Scientist: The target is the copper chaperone PCu(A)C: MLKKMRKSHSRQAMLGFLAVLAACDTSPRVEAEDAVITLPALAGRPGAAYFRLETNQAGDRLLRVETDAAGRAELHETMTAGGMAGMAPLASAPFDTDGTLAFTPGGRHAMLFDMKPGFAAGSKAKMTFTFEKAPPLTIVADVRGPGQGSADHQGH

The starting nanobody, numbered sequentially along its chain, is: QLQLVESGGGLVQAGGSLRLSCTASGSAFEMGWFRQGPGKEREFVASIYVSLGITYYADSVKGRFTISRDNAKNTLYLQMNSLKSEDTAVYYCAASTTPDVFPDFTHWGKGTRVTVSS

All structures and binding changes here are computed predictions, not lab measurements.

What happens in the first trial, with the binder swaps Y49L and T106N?

Colleague: Predicted binding is essentially unchanged, so the starting design remains the baseline. Binder Y49 hydrogen-bonds to target R45 and rests against M87 and M111, whereas leucine, with no hydroxyl, keeps only M87. Neither residue at binder position 106 holds a steady contact. The pose shifts, and new contacts, such as binder F29 with target T78, may offset the losses.

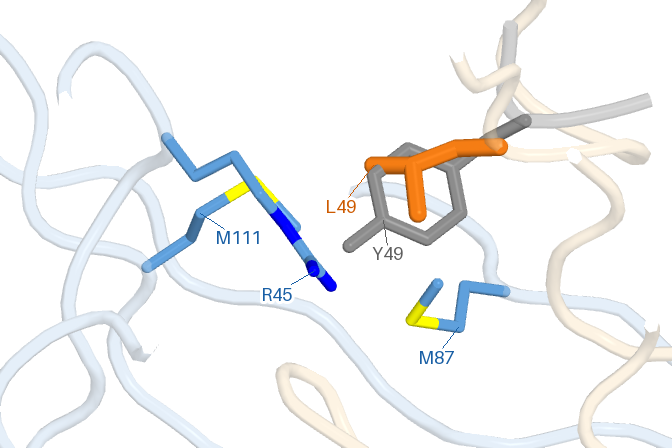
Y49L beside target R45, M87 and M111, with the old side chain gray, the new one orange and target residues blue. These views use one predicted model apiece and draw its polar contacts as dashes; the text goes by what most predictions agree on, which may be fewer bonds.

Scientist: What about F105Q with H107Y?

Colleague: That pair is predicted to be neutral and is not kept. Binder position 105 trades a glancing contact with target A151 for one with G147, and binder position 107 has no lasting partner either way. The pose moves, but neither swap has much of an interaction to lose.

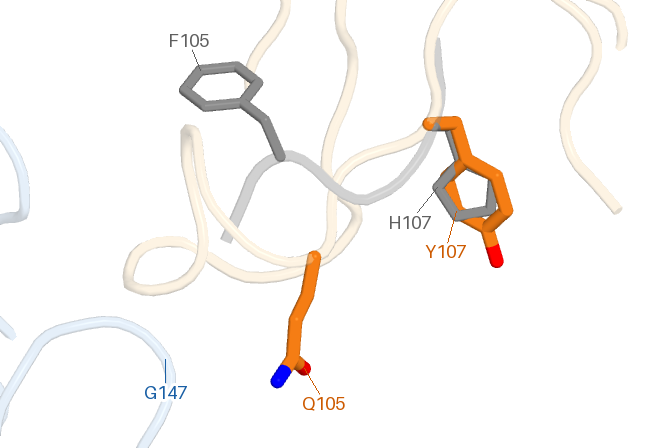
F105Q and H107Y with target G147, the old binder laid onto the new pose.

Scientist: How does S51L fare alongside T106N?

Colleague: It scores below the baseline. Binder S51 hydrogen-bonds to the backbone of target M87, which a leucine side chain cannot do. Since T106N also appears in a neutral pair, S51L is the likelier cause, though the variant has no reliable pose to confirm that.

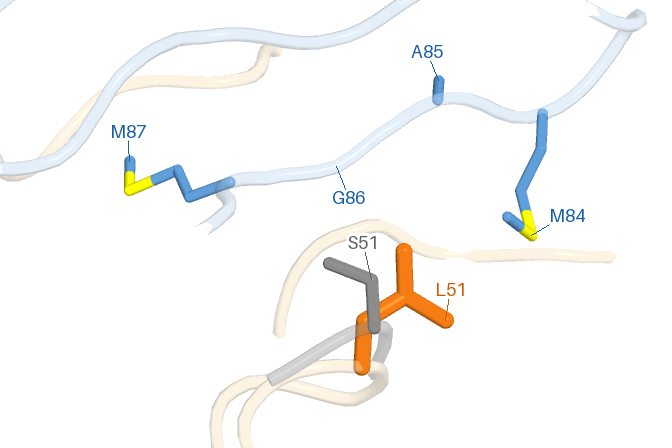
S51L with target M84, A85, G86 and M87.

Scientist: And T98D together with F102T?

Colleague: Predicted affinity is higher, and this becomes the baseline. Binder F102 lies against target T38, P40, G47, A48 and G147. The smaller threonine fits against T38, L39, P40 and G47 and adds a hydrogen bond to T38, suggesting that this site suits a compact polar group. Binder position 98 goes from no steady contact to brushing target S150 and H153. The threonine looks more important, but the trial doesn't separate the swaps.

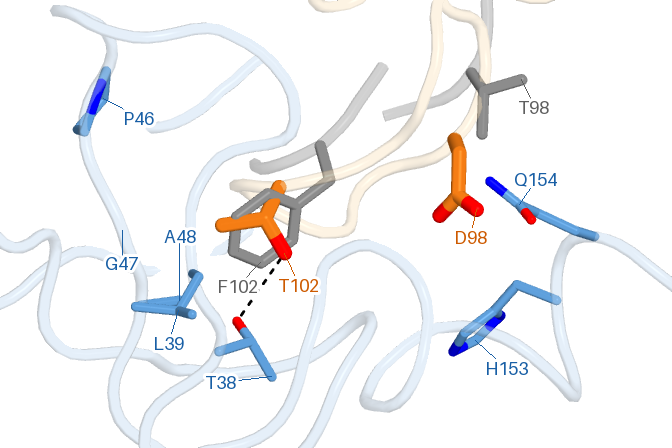
F102T and T98D with target T38, L39, G47, A48 and H153.

Scientist: From there, what do Y49I and Y56W do?

Colleague: They are predicted to destabilize the complex. In the baseline, binder Y49 meets target P46 and M111, while binder Y56 covers target G44, R45, P46 and F113. Isoleucine removes one flat ring and tryptophan enlarges the other. Either could spoil the fit, but the new pose is too uncertain to say.

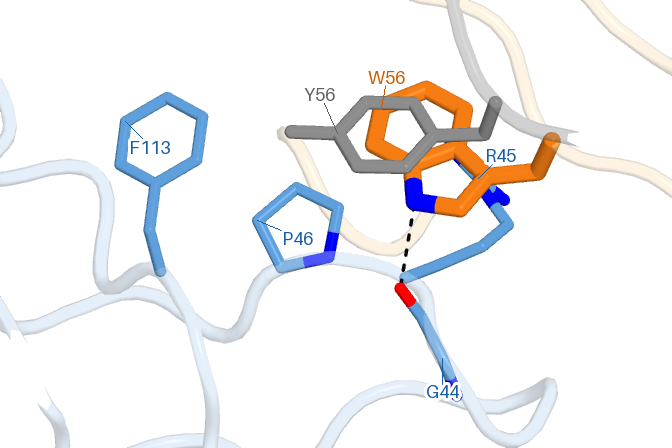
Y56W with target G44, R45, P46 and F113.

Scientist: Suppose the swaps are E30Q and F105W.

Colleague: Predicted binding is reduced. Binder E30 forms a salt bridge with target R45, and uncharged glutamine holds no steady contact in its place. Binder F105 leans on the same arginine in this baseline, and tryptophan loses that too. The hydrogen bond from binder T102 to target T38 also goes, so the cost may extend beyond the lost charge pair.

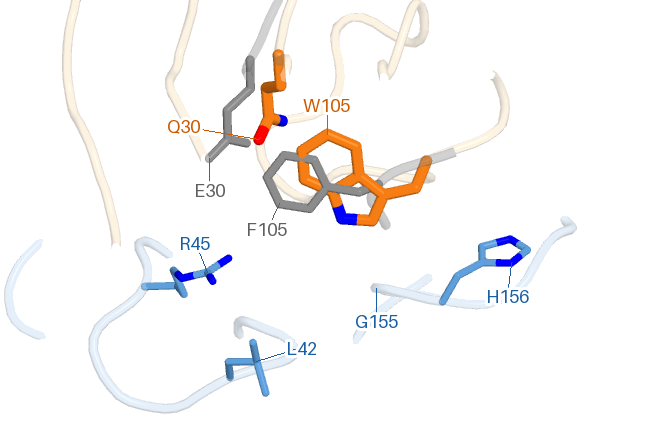
F105W and E30Q with target L42, R45, G155 and H156.

Scientist: What comes of L52G plus T102L?

Colleague: The variant scores far below the baseline and cannot be placed reliably. Glycine removes the side chain with which binder L52 contacts target H76, M87, A88 and M111. Leucine at binder position 102 adds bulk and lacks the hydroxyl that bonds to target T38. Plausibly, both a hydrophobic anchor and a polar one are lost.

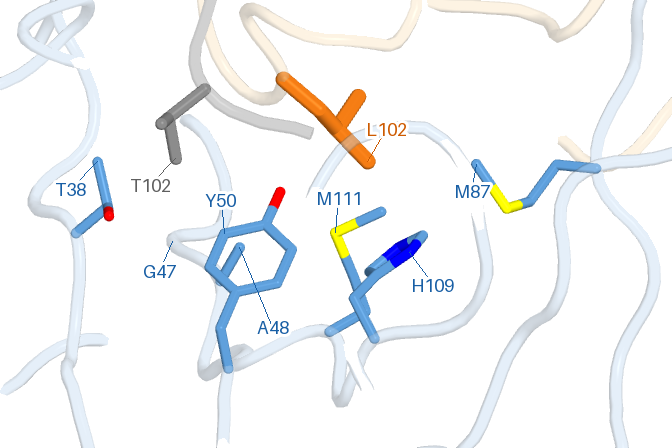
T102L with target T38, G47, A48, Y50 and H109.

Scientist: And valine there, T102V, combined with Y56N?

Colleague: That is predicted to be deleterious. Valine is shaped like threonine but cannot make its hydrogen bond to target T38. Asparagine offers much less surface than binder Y56 to the target loop from G44 to P46. With both changed and no trustworthy pose, the hydroxyl's own worth stays open.

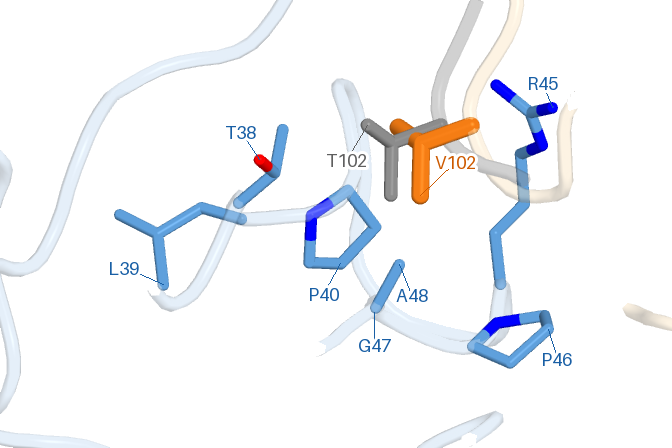
T102V with target T38, L39, P40, G47 and A48.

Scientist: How about F29L with L52G?

Colleague: Predicted affinity is much lower. Binder F29 lies along target T78, A85, G86 and M87, and binder L52 shares that methionine, so both swaps trim hydrophobic cover from the same strand. The resulting pose is uncertain. L52G is common to this large drop and the earlier one, which casts suspicion on it.

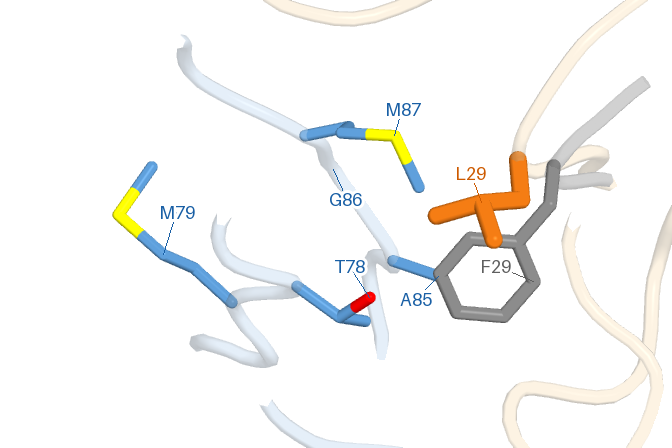
F29L with target T78, M79, A85, G86 and M87.

Scientist: What if F29L comes with D98N instead?

Colleague: It scores about level with the baseline, which stays as it is. Binder L29 reaches the same target residues as phenylalanine, so the ring seems dispensable, pointing further to L52G in the previous trial. Binder N98 gives up only faint contacts with target S150 and H153.

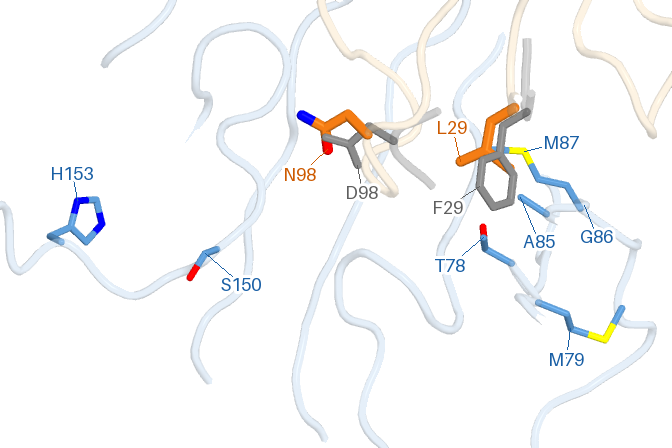
F29L and D98N with target T78, A85, M87, S150 and H153.

Scientist: What is the result for A28M and D98R?

Colleague: Together they are predicted to destabilize the complex. Binder position 28 only grazes target A85, whether alanine or methionine. Arginine reverses the charge at binder position 98 and loses the light contacts with target S150 and H153. Binder T102 also loses its hydrogen bond to target T38, an indirect change that may account for the drop.

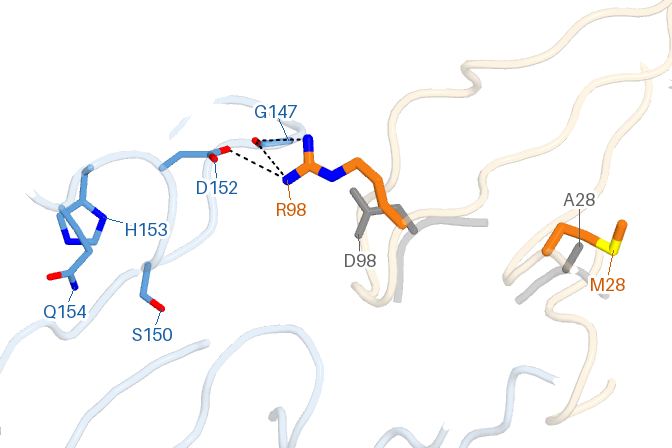
D98R and A28M with target G147, S150, D152 and H153.

Scientist: And moving a proline along by one, with P103A and D104P?

Colleague: Predicted binding is greatly improved, and both swaps enter the baseline. Their own contacts hardly explain it: binder A103 skims target G147, where proline had no steady partner, and binder P104 loses the aspartate's slight touch on target A41. Elsewhere, binder I54 gains target M111 and binder D100 gains target G147. Proline restricts the backbone, so moving it may favor a loop shape that fits better.

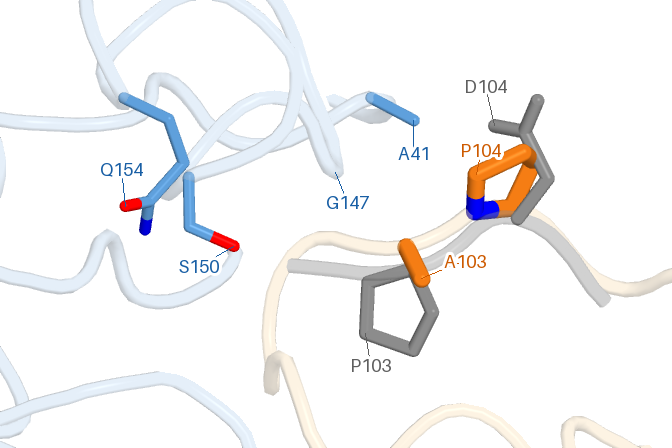
P103A and D104P with target A41, G147, S150 and Q154.

Scientist: On that baseline, what do P99V and F105N give?

Colleague: Much lower predicted affinity. Binder P99 sits against target G106, whereas valine moves over to A48, H109 and M111. Binder N105 loses the phenylalanine's marginal contact with target R45. The pose shifts, and binder F29 leaves target T78, A85 and G86. The proline may help hold the loop in register, and valine's new contacts evidently don't make up for the disruption.

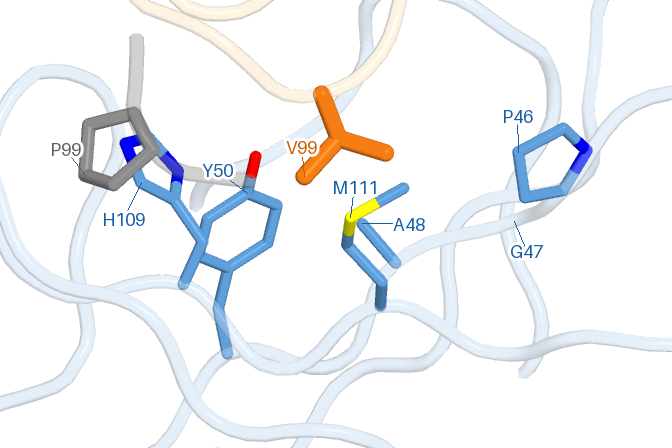
P99V with target A48, H109 and M111, the old binder laid onto the new pose.

Scientist: What about F29Y with the reversion T102F?

Colleague: The pair is predicted to be strongly deleterious. By now binder T102 hydrogen-bonds to both target T38 and the backbone of G147. Phenylalanine makes neither bond and lies instead against target P46, G47, A48, H109 and M111. Binder D100 also loses target Y50 and G147. Binder Y29 keeps target T78, A85 and G86 but loses M87, so it may share the blame.

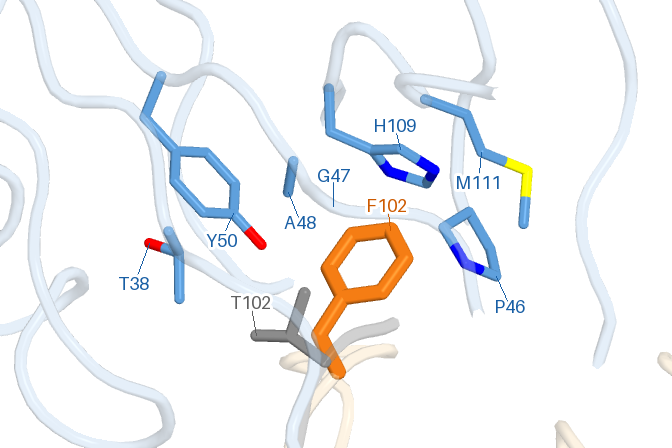
T102F with target T38, P46, A48, H109 and M111.

Scientist: How do L52G and T102L behave now that the proline has moved?

Colleague: They again score far below the baseline, with no dependable pose. The swaps remove binder L52's packing against target H76, M87 and M111, along with the hydroxyl of binder T102. The altered loop apparently cannot compensate.

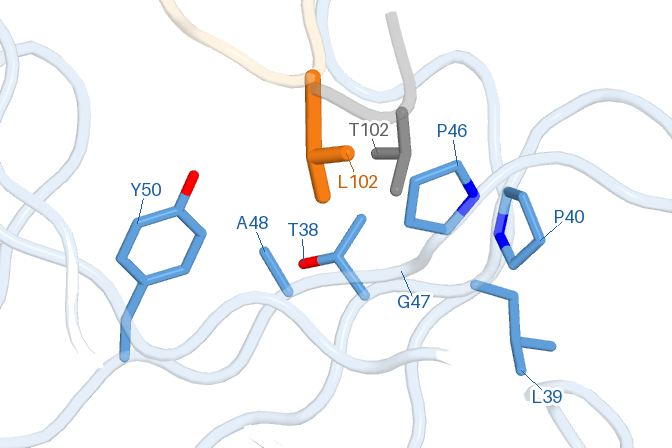
T102L with target T38, L39, P40, G47 and A48.

Scientist: And F29K paired with Y49I?

Colleague: Predicted binding is sharply reduced. Lysine keeps none of binder F29's contacts with target T78 and A85 to M87, probably because a charged group suits that largely nonpolar patch poorly. Isoleucine loses binder Y49's hydrogen bond to target R45 and its contact with P46, and only just reaches M111. New hydrogen bonds elsewhere don't rescue the variant.

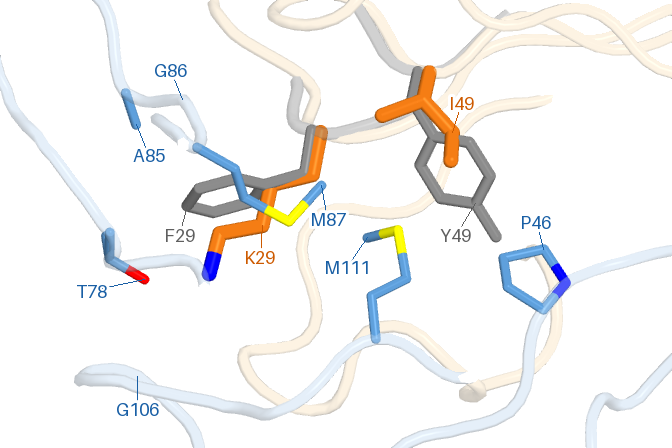
F29K and Y49I with target P46, T78, A85, M87 and M111.

Scientist: What does F29L do in combination with V101F?

Colleague: This pair is predicted to stabilize the complex, and it is carried forward. Binder V101 contacts target A48, M87, H109 and M111, and the larger phenylalanine keeps them while extending to P46 and G47. Binder L29 preserves its position's contacts, and binder P99 gains a backbone hydrogen bond with target G106. Because F29L is also part of a neutral pair, fuller packing at 101 is the likelier explanation, though it isn't tested alone.

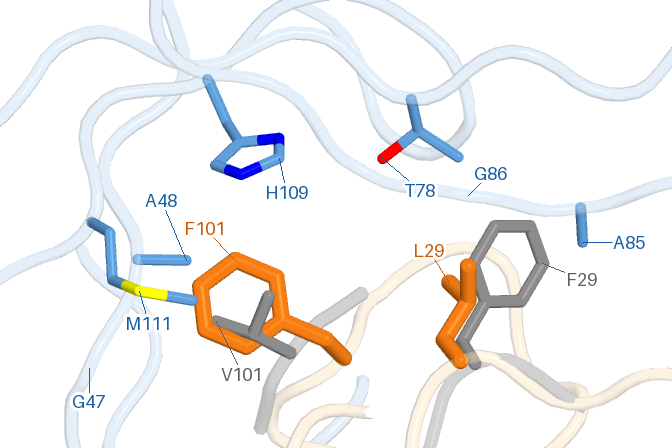
V101F and F29L with target G47, A48, T78, A85, H109 and M111.

Scientist: Which design is best overall?

Colleague: That one, carrying F29L, T98D, V101F, F102T, P103A and D104P. It scores far above the start, and its interface is predicted with confidence. Its sequence is: QLQLVESGGGLVQAGGSLRLSCTASGSALEMGWFRQGPGKEREFVASIYVSLGITYYADSVKGRFTISRDNAKNTLYLQMNSLKSEDTAVYYCAASTDPDFTAPFTHWGKGTRVTVSS

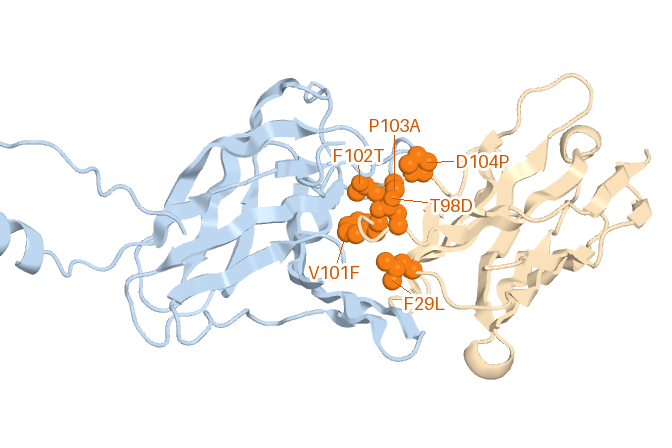
The whole final complex, with the target pale blue, the binder pale orange and side chains that differ from the start as orange spheres.

Scientist: So what does this target want from a binder?

Colleague: The predictions favor hydrophobic cover around target M87 and M111. Binder L29, Y49, L52 and F101 supply it, with either leucine or phenylalanine serving at 29.

Around that patch, they favor well-placed polar groups. Binder E30 pairs with target R45, S51 bonds to the backbone of target M87, and the small T102 bonds to target T38. In the final model, binder D100 also bonds to target T38 and Y50, while binder Y56 lays its ring along target G44 to P46. Loop shape seems to matter too, with binder prolines favored at 99 and 104 and alanine at 103.

The binder changes to avoid are glycine at 52, lysine or tyrosine at 29, isoleucine at 49, leucine at 51, tryptophan or asparagine at 56, arginine at 98, valine at 99, loss of the charge at 30, and nonpolar replacements for T102. Each comes paired with another swap, so these are inferences about what the predictions favor.